# Antibody mutations against a halobacterial response regulator

The target was a response regulator from Halobacteria.

Target sequence: MSDVPTVLIVDDEHAITNLHARWLEDSYNIKKAYNGTEALEQIDEAVDIVLLDRRMPDHSGKEVLEEIRNRELDCRVAMVTAVEPDFDILELGFDDYICKPVSDPEQLHTIVSSLEIRSTYDSQLQEMLALSTKKAALENRKKADELAEHREYSNLKTKLASLRDNLSKTVEGLDNDDLRAEFQDRNTARSKLVQSSEQNNGSESPN

Starting antibody Fv (heavy chain H: and light chain L:, each numbered sequentially): VH: QVQLVQSGAEVKKPGASVKVSCKAFGYTFTSYSLHWVRQAPGQGLEWVGWIIPYDGETNYAQKFQGRVTMTRDTSISTAYMELSRLRSDDTAVYYCARLATASNPEDIWGQGTMVTVSS VL: DIQMTQSPSSVSASVGDRVTIACRASESVSNYLNWYQQRPGKAPQLLIYAASYLHSGVPSRFSGSGSGTDFTLTINSLQPEDFATYYCQQDYPETPTFGGGTKLEIK

Modelled complex:
């Protein structure tokens, strides 16, 4: 019996899936599934975190994610995939998203640690982190004029601003850098790529 | 652009060894398994093995156990396949490749390296 | 290792014909089955992954079907560039294996 979180890795790329498992197994209880059917057979209340590819041969990651949510399981789901984000991710119920390739163990440890911590924060923090991930994923792939034309992207920005305001007040009241550091750290690799494409030379646009 | 570039053709005598190189461009070399596949003249494709460049883990087809060694140098994004105790039936084109999977349905093949084993 | 058996080993056909190539696995590979095309003097190229999904840029005259042990590649309305050798390849275990190939020749 262990208090260590259980992480299920779902990806049909066997050698890389096994590598990712080896990166995490010293810190977590690891389960592996090489397709959606195996994943759905292994997912139960004992699984705390799922690392899930969007593209798999029998069931897509979307289908697996939908089934997880239909079962009303409490596990957190990060998408780890080569599929480039498109506006369809706004309809997906994942908690985090990282594009392959995953180049080092720290990227996976950061995602898993962030998801583990979220289970102890209120629903507003969890929602803000998920929306921030969707925003970063879209901005890494889409041009500003494409983003500006999409109503659901505008709705996402408005909701995210509201959540940030609420959580900022909470964090400032606690005088605690943990939430700010966690938010900033979880997107370090993605933020570097997005920031290089979005450099802000005094331009800004809020509201 | 993404590509795999292999070393040039080799002519060897039976009993010798050959070492073929495969340099990766345009993608993160350590993040994907790399396969070696050979094709004897007029014959089909035959899987030789794979390497994970991140940590050097390998897996070889049973037919090649004890004769093949796959290595890599991550500082120059290059994989190597060495085949020892060559026989005439090792004459083939040797490819390095990233093979497709459903989660990553992009294949990348080197141009192939002809290895000829003759007395 | 899972053995992959292709049939026929060669087929002669004309431009415009429909051709069907079979691939059988010695044990179930679910739908972990890729099809590759190899033109003479070239490296193989992916056509179909996961038994039935066309790789980007592959013409719709190509289709794949099957699961478990029995798989089929179909080419409708052959074009001159389709005369090549076709290989199935399973990747269900950690040791992928290829079929023996089917050479498609001009009749």
């Amino acid at each position: 019996m262990s208090d260590v979180p259980t992480v299920l890795i779902v990806d049909d790329e066997h050698a890389i899936t096994n590598l990712h498992a080896r990166w995490l197994e010293d810190s977590y209880n690891i389960k592996k599934a090489y397709n959606g059917t195996e994943a759905l057979e292994q997912i139960d209340e004992a699984v705390d975190i799922v690392l899930l590819d969007r593209r798999m041969p029998d069931h897509s990651g979307k289908e697996v994610l939908e089934e997880i949510r239909n079962r009303e399981l409490d596990c957190r789901v990060a998408m780890v995939t080569a599929v480039e984000p498109d506006f369809d991710i706004l309809e997906l119920g994942f908690d985090d998203y990282i594009c392959k390739p995953v180049s080092d163990p720290e990227q996976l440890h950061t995602i898993v640690s962030s998801l583990e911590i979220r289970s102890t924060y209120d629903s507003q923090l969890q929602e803000m982190l998920a929306l921030s991930t969707k925003k970063a994923a879209l901005e890494n792939r889409k041009k500003a004029d494409e983003l500006a034309e999409h109503r659901e992207y505008s709705n996402l920005k408005t909701k995210l601003a509201s959540l940030r305001d609420n959580l900022s007040k909470t964090v400032e009241g606690l005088d605690n850098d943990d939430l700010r550091a966690e938010f900033q750290d979880r997107n370090t690799a993605r933020s570097k790529l997005v920031q290089s494409s979005e450099q802000n030379n005094g331009s800004e646009s809020p509201n | 652009q993404v590509q795999l570039v292999q070393s040039g053709a080799e002519v060897k005598k039976p009993g010798a060894s050959v070492k073929v190189s495969c340099k990766a461009f345009g993608y993160t070399f350590t993040s994907y398994s790399l396969h070696w596949v050979r094709q004897a003249p007029g014959q089909g494709l035959e899987w030789v093995g794979w390497i994970i460049p991140y940590d050097g883990e390998t897996n070889y087809a049973q037919k090649f156990q004890g004769r093949v060694t796959m290595t890599r140098d991550t500082s120059i994004s290059t994989a190597y396949m060495e085949l020892s105790r060559l026989r005439s039936d090792d004459t083939a084109v040797y490819y390095c490749a990233r093979l497709a999977t459903a989660s990553n349905p992009e294949d990348i093949w080197g141009q192939g390296t002809m290895v000829t084993v003759s007395s | 290792d899972i053995q992959m058996t292709q049939s026929p080993s060669s087929v002669s056909a004309s431009v415009g014909d429909r051709v069907t190539i079979a691939c059988r696995a010695s044990e179930s590979v679910s739908n972990y089955l890729n099809w590759y095309q190899q033109r003479p003097g070239k490296a193989p190229q992916l056509l179909i992954y996961a038994a039935s999904y066309l790789h980007s840029g592959v013409p719709s005259r190509f289709s794949g079907s099957g699961s478990g042990t029995d798989f089929t590649l179909t080419i409708n309305s052959l074009q001159p560039e389709d005369f090549a050798t076709y290989y199935c390849q399973q990747d269900y275990p950690e040791t992928p294996t290829f079929g023996g190939g089917t050479k498609l020749e001009i009749k």

All structures and changes in binding described here were predicted by computer, and none was measured in an experiment.

## 1. L:Tyr92

Mutating L:tyrosine 92 to arginine, in CDR-L3, was computed to be unfavorable. The tyrosine's backbone had hydrogen-bonded to target His14, whereas arginine made no lasting contact. Arginine has the same backbone groups, so the side chain may have affected how the loop sat. Tyrosine was retained.

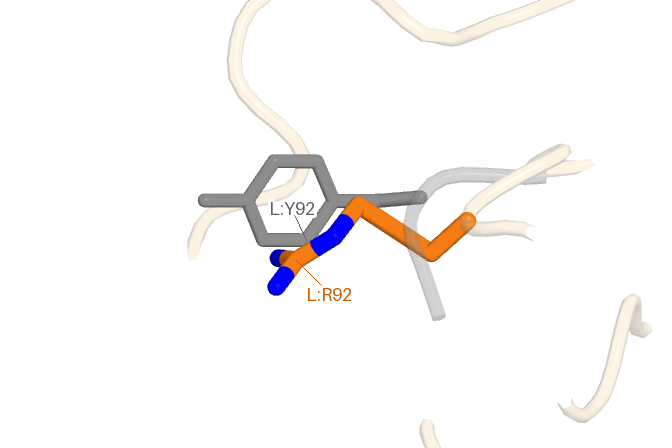
L:tyrosine 92 to arginine, with the old side chain gray and the new one orange; target residues, blue elsewhere, are too distant to appear. Only one of the repeated predictions is pictured each time, with dashes for its possible hydrogen bonds; only those that persist from model to model count as bonds in the text.

## 2. H:Thr101

Changing H:threonine 101 to serine, in CDR-H3, left predicted affinity about the same. Serine still lay against target Glu13 and added a hydrogen bond to it, but H:Ser103 lost its packing with target Asp53. Gain and loss may have cancelled, and the mutation was not kept.

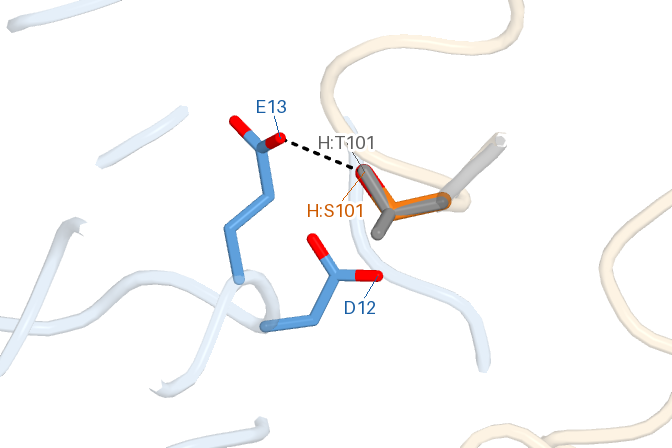
H:threonine 101 to serine, beside target Asp12 and Glu13.

## 3. L:Asp91

The calculation favored L:aspartate 91 to glutamine, in CDR-L3. The aspartate had sat near target Asp12, bringing negative charges together. Neutral glutamine only grazed target His14, so the benefit probably came from relieving that repulsion. The backbone of L:Pro93 also gained a hydrogen bond to target His14. This variant became the best design so far.

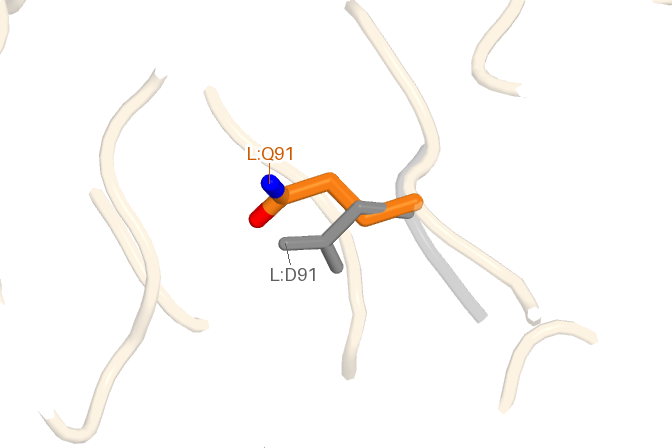
L:aspartate 91 to glutamine, with no target residue near enough to show.

## 4. H:Tyr27

Mutating H:tyrosine 27 to phenylalanine, in CDR-H1, was computed to be roughly neutral. Neither ring had a steady contact with the target, so removing the hydroxyl apparently cost the interface nothing. Tyrosine stayed.

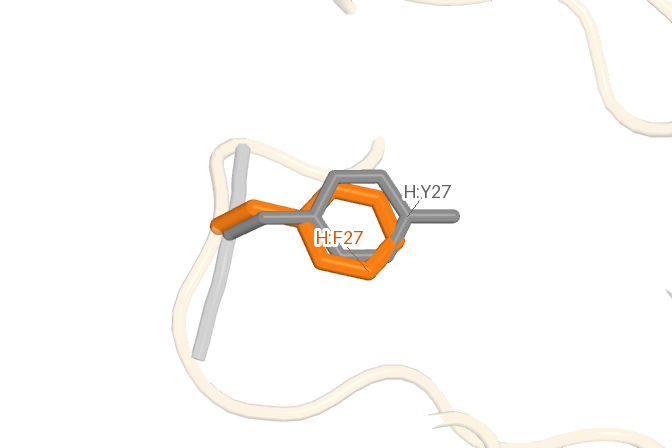
H:tyrosine 27 to phenylalanine, with no target residue in range.

## 5. L:Pro93

Predicted affinity increased with L:proline 93 to serine, in CDR-L3. Proline had packed against target His14 and hydrogen-bonded to it through the backbone, while serine merely brushed it. The antibody shifted, and L:Tyr32 gained packing and a hydrogen bond with target Asp58. Meanwhile, H:Glu57 traded its salt bridge with target Arg22 for simple packing, and H:Ala102 and H:Ser103 lost their packing with target Met56 and Asp53, respectively.

These mixed changes did not clearly explain the gain, though removing proline's rigid ring may have let the loop settle differently. The mutation was carried forward.

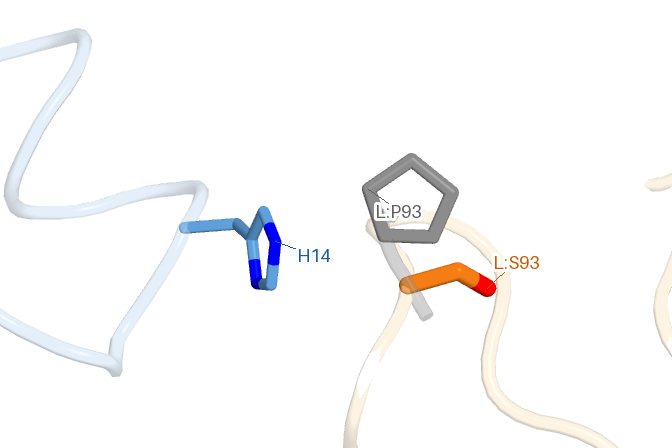
L:proline 93 to serine, next to target His14.

## 6. H:Gly26

Changing H:glycine 26 to aspartate, in CDR-H1, made little difference to predicted binding. Glycine had only skimmed target Asn200, and the added carboxylate found no steady partner, suggesting a peripheral position. The mutation was set aside.

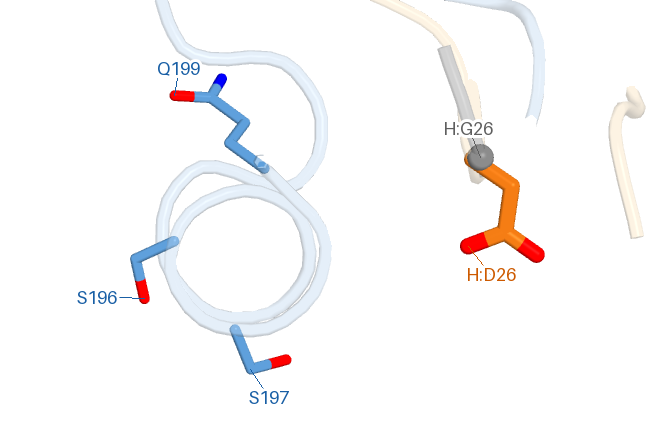
H:glycine 26 to aspartate, with target Ser196, Ser197 and Gln199.

## 7. H:Ile52, H:Ser103 and L:Ser30

Together, H:isoleucine 52 to tyrosine, H:serine 103 to glycine and L:serine 30 to asparagine were strongly disfavored by the calculation. The variant could not be placed reliably on the target, so its contacts were unknown.

Previously, H:Ile52 had rested against target Ala15 and Leu19, and L:Ser30 had grazed target Asp58. H:Ser103 had hydrogen-bonded to target Asp11 and Asp12 through its hydroxyl, and to target Asp12 and Arg55 through its backbone. Losing that hydroxyl or crowding the target helix with tyrosine could have been responsible, but the effects could not be separated. All were discarded.

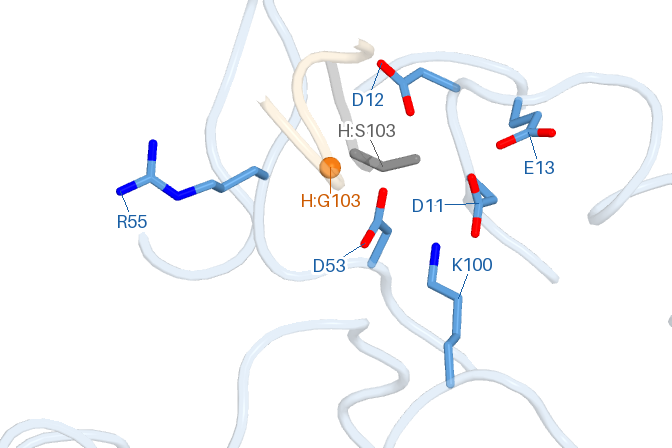
H:serine 103 to glycine, with target residues including Asp11, Asp12, Asp53 and Arg55.

## 8. H:Asp55

With H:aspartate 55 to lysine, in CDR-H2, predicted affinity decreased sharply. Aspartate had formed a salt bridge with target Arg22, and the lysine variant had no dependable binding orientation. Reversing the charge probably turned attraction into repulsion. Aspartate was retained.

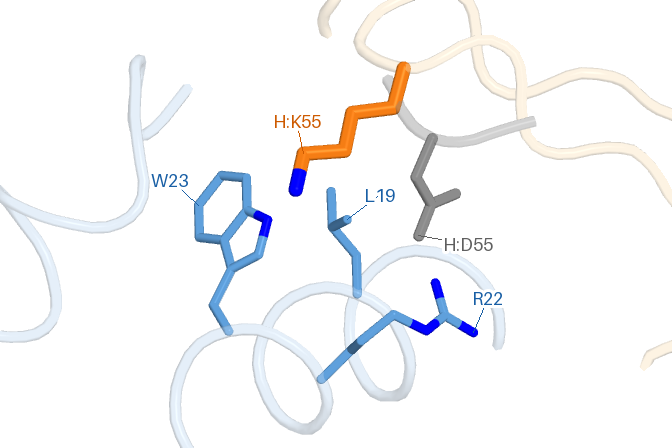
H:aspartate 55 to lysine, with target Leu19, Arg22 and Trp23.

## 9. H:Ser31

The calculation was largely indifferent to H:serine 31 to methionine, in CDR-H1. The longer, nonpolar side chain preserved the contact with target Pro101 and also reached target Trp23. That extra packing brought no clear predicted benefit, so serine stayed.

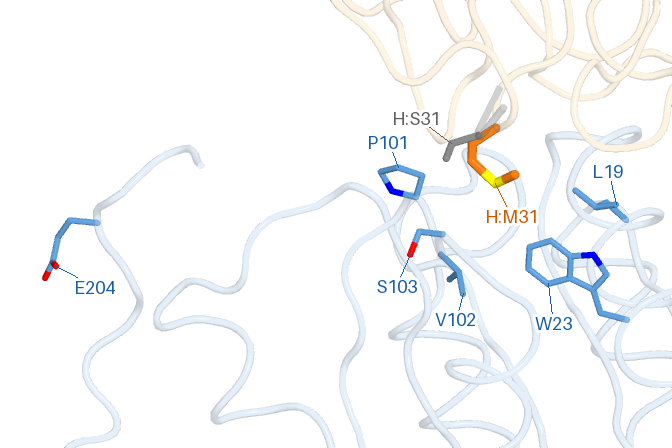
H:serine 31 to methionine, with target residues including Trp23 and Pro101.

## 10. H:Ile52

Predicted affinity held about level with H:isoleucine 52 to leucine, in CDR-H2. Although the antibody moved, leucine covered target Ala15 and Leu19 as isoleucine had. This nonpolar helical patch seemed to accept either isomer, and the best design so far was unchanged.

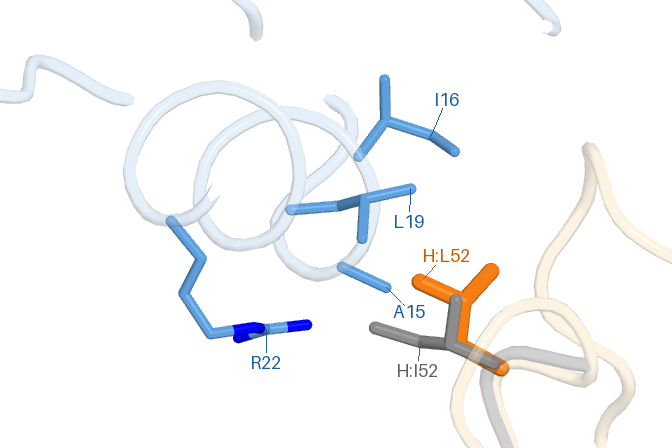
H:isoleucine 52 to leucine, beside target Ala15, Ile16, Leu19 and Arg22.

## 11. L:Tyr92

Mutating L:tyrosine 92 to threonine was disfavored by the calculation. The backbone hydrogen bond to target His14 survived, and H:Glu57 regained its salt bridge with target Arg22. However, L:Gln91 lost a hydrogen bond it had by then formed with the backbone of target Asp12.

The bond to target His14 therefore could not explain both this result and step 1. Tyrosine, which was kept, may have supported the surrounding loop better than either replacement.

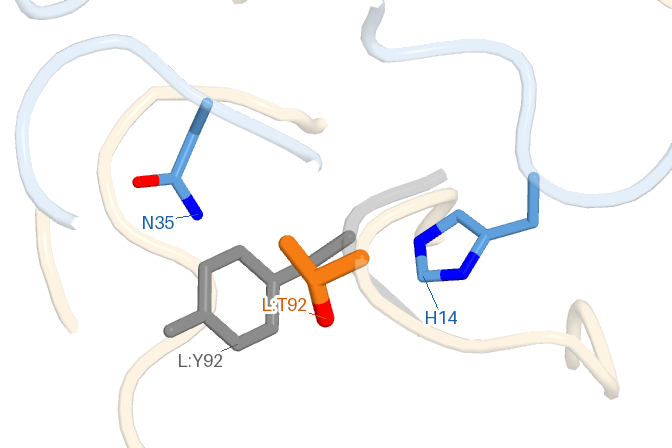
L:tyrosine 92 to threonine, near target His14 and Asn35.

## 12. H:Thr101, L:Tyr32 and L:Gln91

The combination of H:threonine 101 to serine, L:tyrosine 32 to serine and L:glutamine 91 to asparagine was computed to be favorable. H:Thr101 had packed against target Glu13, and L:Gln91 had hydrogen-bonded to target Asp12. L:Tyr32, in CDR-L1, had spanned target Asp12, Asn35, Pro57 and Asp58, hydrogen-bonding to the last. Their smaller replacements all touched the target only lightly.

The antibody repositioned, bringing H:Ala102 against target Met56, H:Ser103 against target Asp53 and L:Asn31 against target Asp58, while H:Tyr54 left target Pro105. Trimming the side chains may have let neighboring residues fit more closely, though no single mutation could be credited. This became the best design so far.

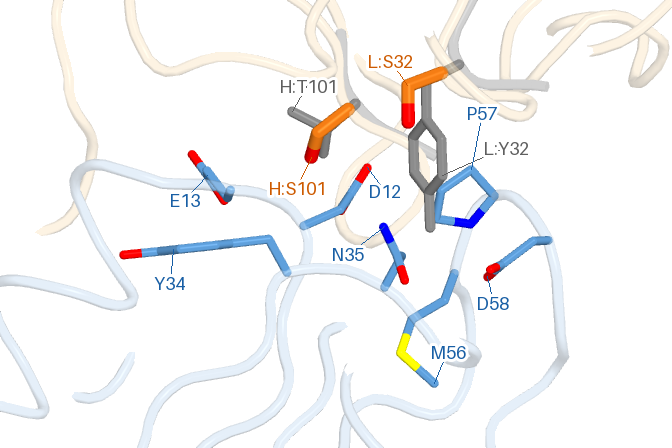
L:tyrosine 32 to serine and H:threonine 101 to serine, with target residues including Asp12, Glu13, Pro57 and Asp58.

## 13. H:Ser31, H:Ser103 and L:Ser30

Combining H:serine 31 to valine, H:serine 103 to isoleucine and L:serine 30 to arginine greatly decreased predicted affinity. No trustworthy arrangement of the complex emerged. H:Ser31 had contacted target Pro101, and L:Ser30 had skimmed target Asp58, while H:Ser103 had sat among target Asp11, Asp12 and Asp53.

Bulky isoleucine has no hydroxyl to offer those carboxylates, which made it a plausible but unproven cause. None of the mutations was kept.

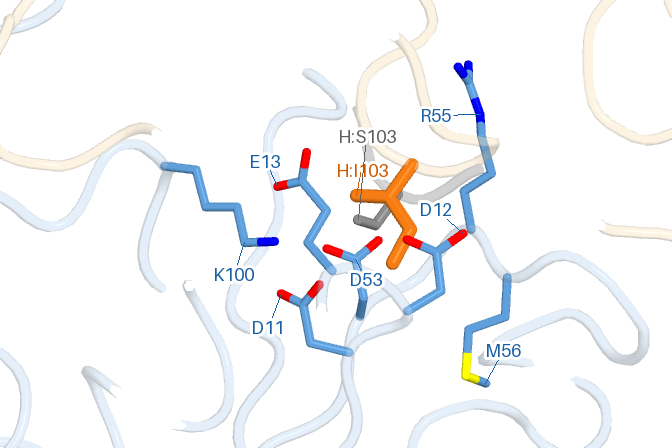
H:serine 103 to isoleucine, with target residues including Asp11, Asp12, Asp53 and Arg55.

## 14. H:Ser101, L:Ser32 and L:Tyr49

As a set, H:serine 101 to lysine, L:serine 32 to valine and L:tyrosine 49 to histidine were computed to be highly unfavorable. Where the serines had made glancing contacts, lysine lay against target Asp12 and Glu13, and valine against target Pro57. Framework position L:49 had no steady contact before or after.

The antibody shifted, and L:Asn31 gained a hydrogen bond to the backbone of target Pro57. These added contacts did not explain the decline, although larger side chains may have disturbed the fit. The set was dropped.

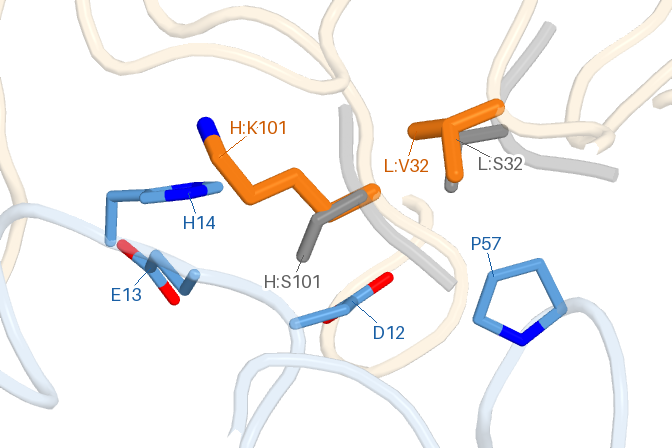
H:serine 101 to lysine and L:serine 32 to valine, with target Asp12, Glu13, His14 and Pro57.

## 15. L:Ser32

On its own, L:serine 32 to lysine caused a large decrease in predicted affinity. Serine had just grazed target Pro57, whereas lysine packed against target Asp12 and hydrogen-bonded to the backbones of target Asp12 and Tyr34. As the antibody moved, L:Asn31 exchanged its packing with target Asp58 for a hydrogen bond to the backbone of target Pro57.

Lysine formed no salt bridge despite the acidic surroundings, so its new bonds may not have repaid the cost of withdrawing a charge from water. Serine remained.

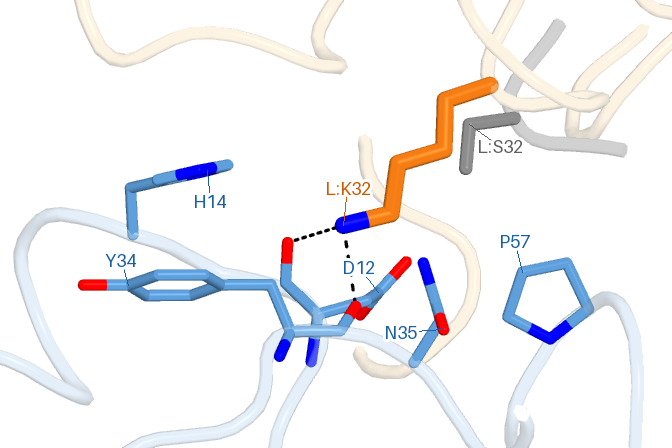
L:serine 32 to lysine, with target Asp12, His14, Tyr34, Asn35 and Pro57.

## What the predictions favored

The best design overall came from step 12. It carried L:tyrosine 32 to serine, L:aspartate 91 to asparagine (by way of glutamine), L:proline 93 to serine and H:threonine 101 to serine. Its predicted binding was far better than that of the starting design, and its interface was modelled with confidence.

Final sequence: VH: QVQLVQSGAEVKKPGASVKVSCKAFGYTFTSYSLHWVRQAPGQGLEWVGWIIPYDGETNYAQKFQGRVTMTRDTSISTAYMELSRLRSDDTAVYYCARLASASNPEDIWGQGTMVTVSS VL: DIQMTQSPSSVSASVGDRVTIACRASESVSNSLNWYQQRPGKAPQLLIYAASYLHSGVPSRFSGSGSGTDFTLTINSLQPEDFATYYCQQNYSETPTFGGGTKLEIK

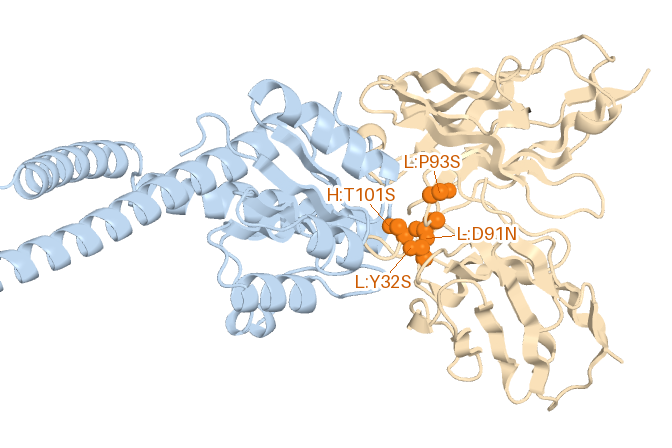
The final complex, with the target pale blue, the antibody pale orange and side chains that differ from the start as orange spheres.

The predictions favored small CDR-H3 residues against the target's acidic patch. H:Ser103 offered a hydroxyl to target Asp11 and Asp12, flanked by H:Ala102 against target Met56 and Pro57, and H:Pro105 against target Arg55. Along the target helix, aromatic or aliphatic side chains at H:Trp50, H:Ile52 and H:Tyr54 covered target Ala15, Leu19 and Trp23, while a negative charge at H:55 paired with target Arg22. H:Ser31 and H:Tyr32 met target Pro101.

In the light chain, the calculation preferred a neutral amide at L:91, tyrosine at L:92, serine over proline at L:93 and, in the final setting, a small serine at L:32. L:Asn31 and L:Ala50 rested against target Pro57, and L:Glu94 hydrogen-bonded to target Asn18.

The predictions argued against an acid at L:91, lysine at H:55 or L:32, and arginine or threonine at L:92. Replacing H:Ser103 also looked risky, though it was tried only alongside other mutations. Overall, compatible charges and compact side chains near target Asp12 appeared to matter more for predicted affinity than additional contacts.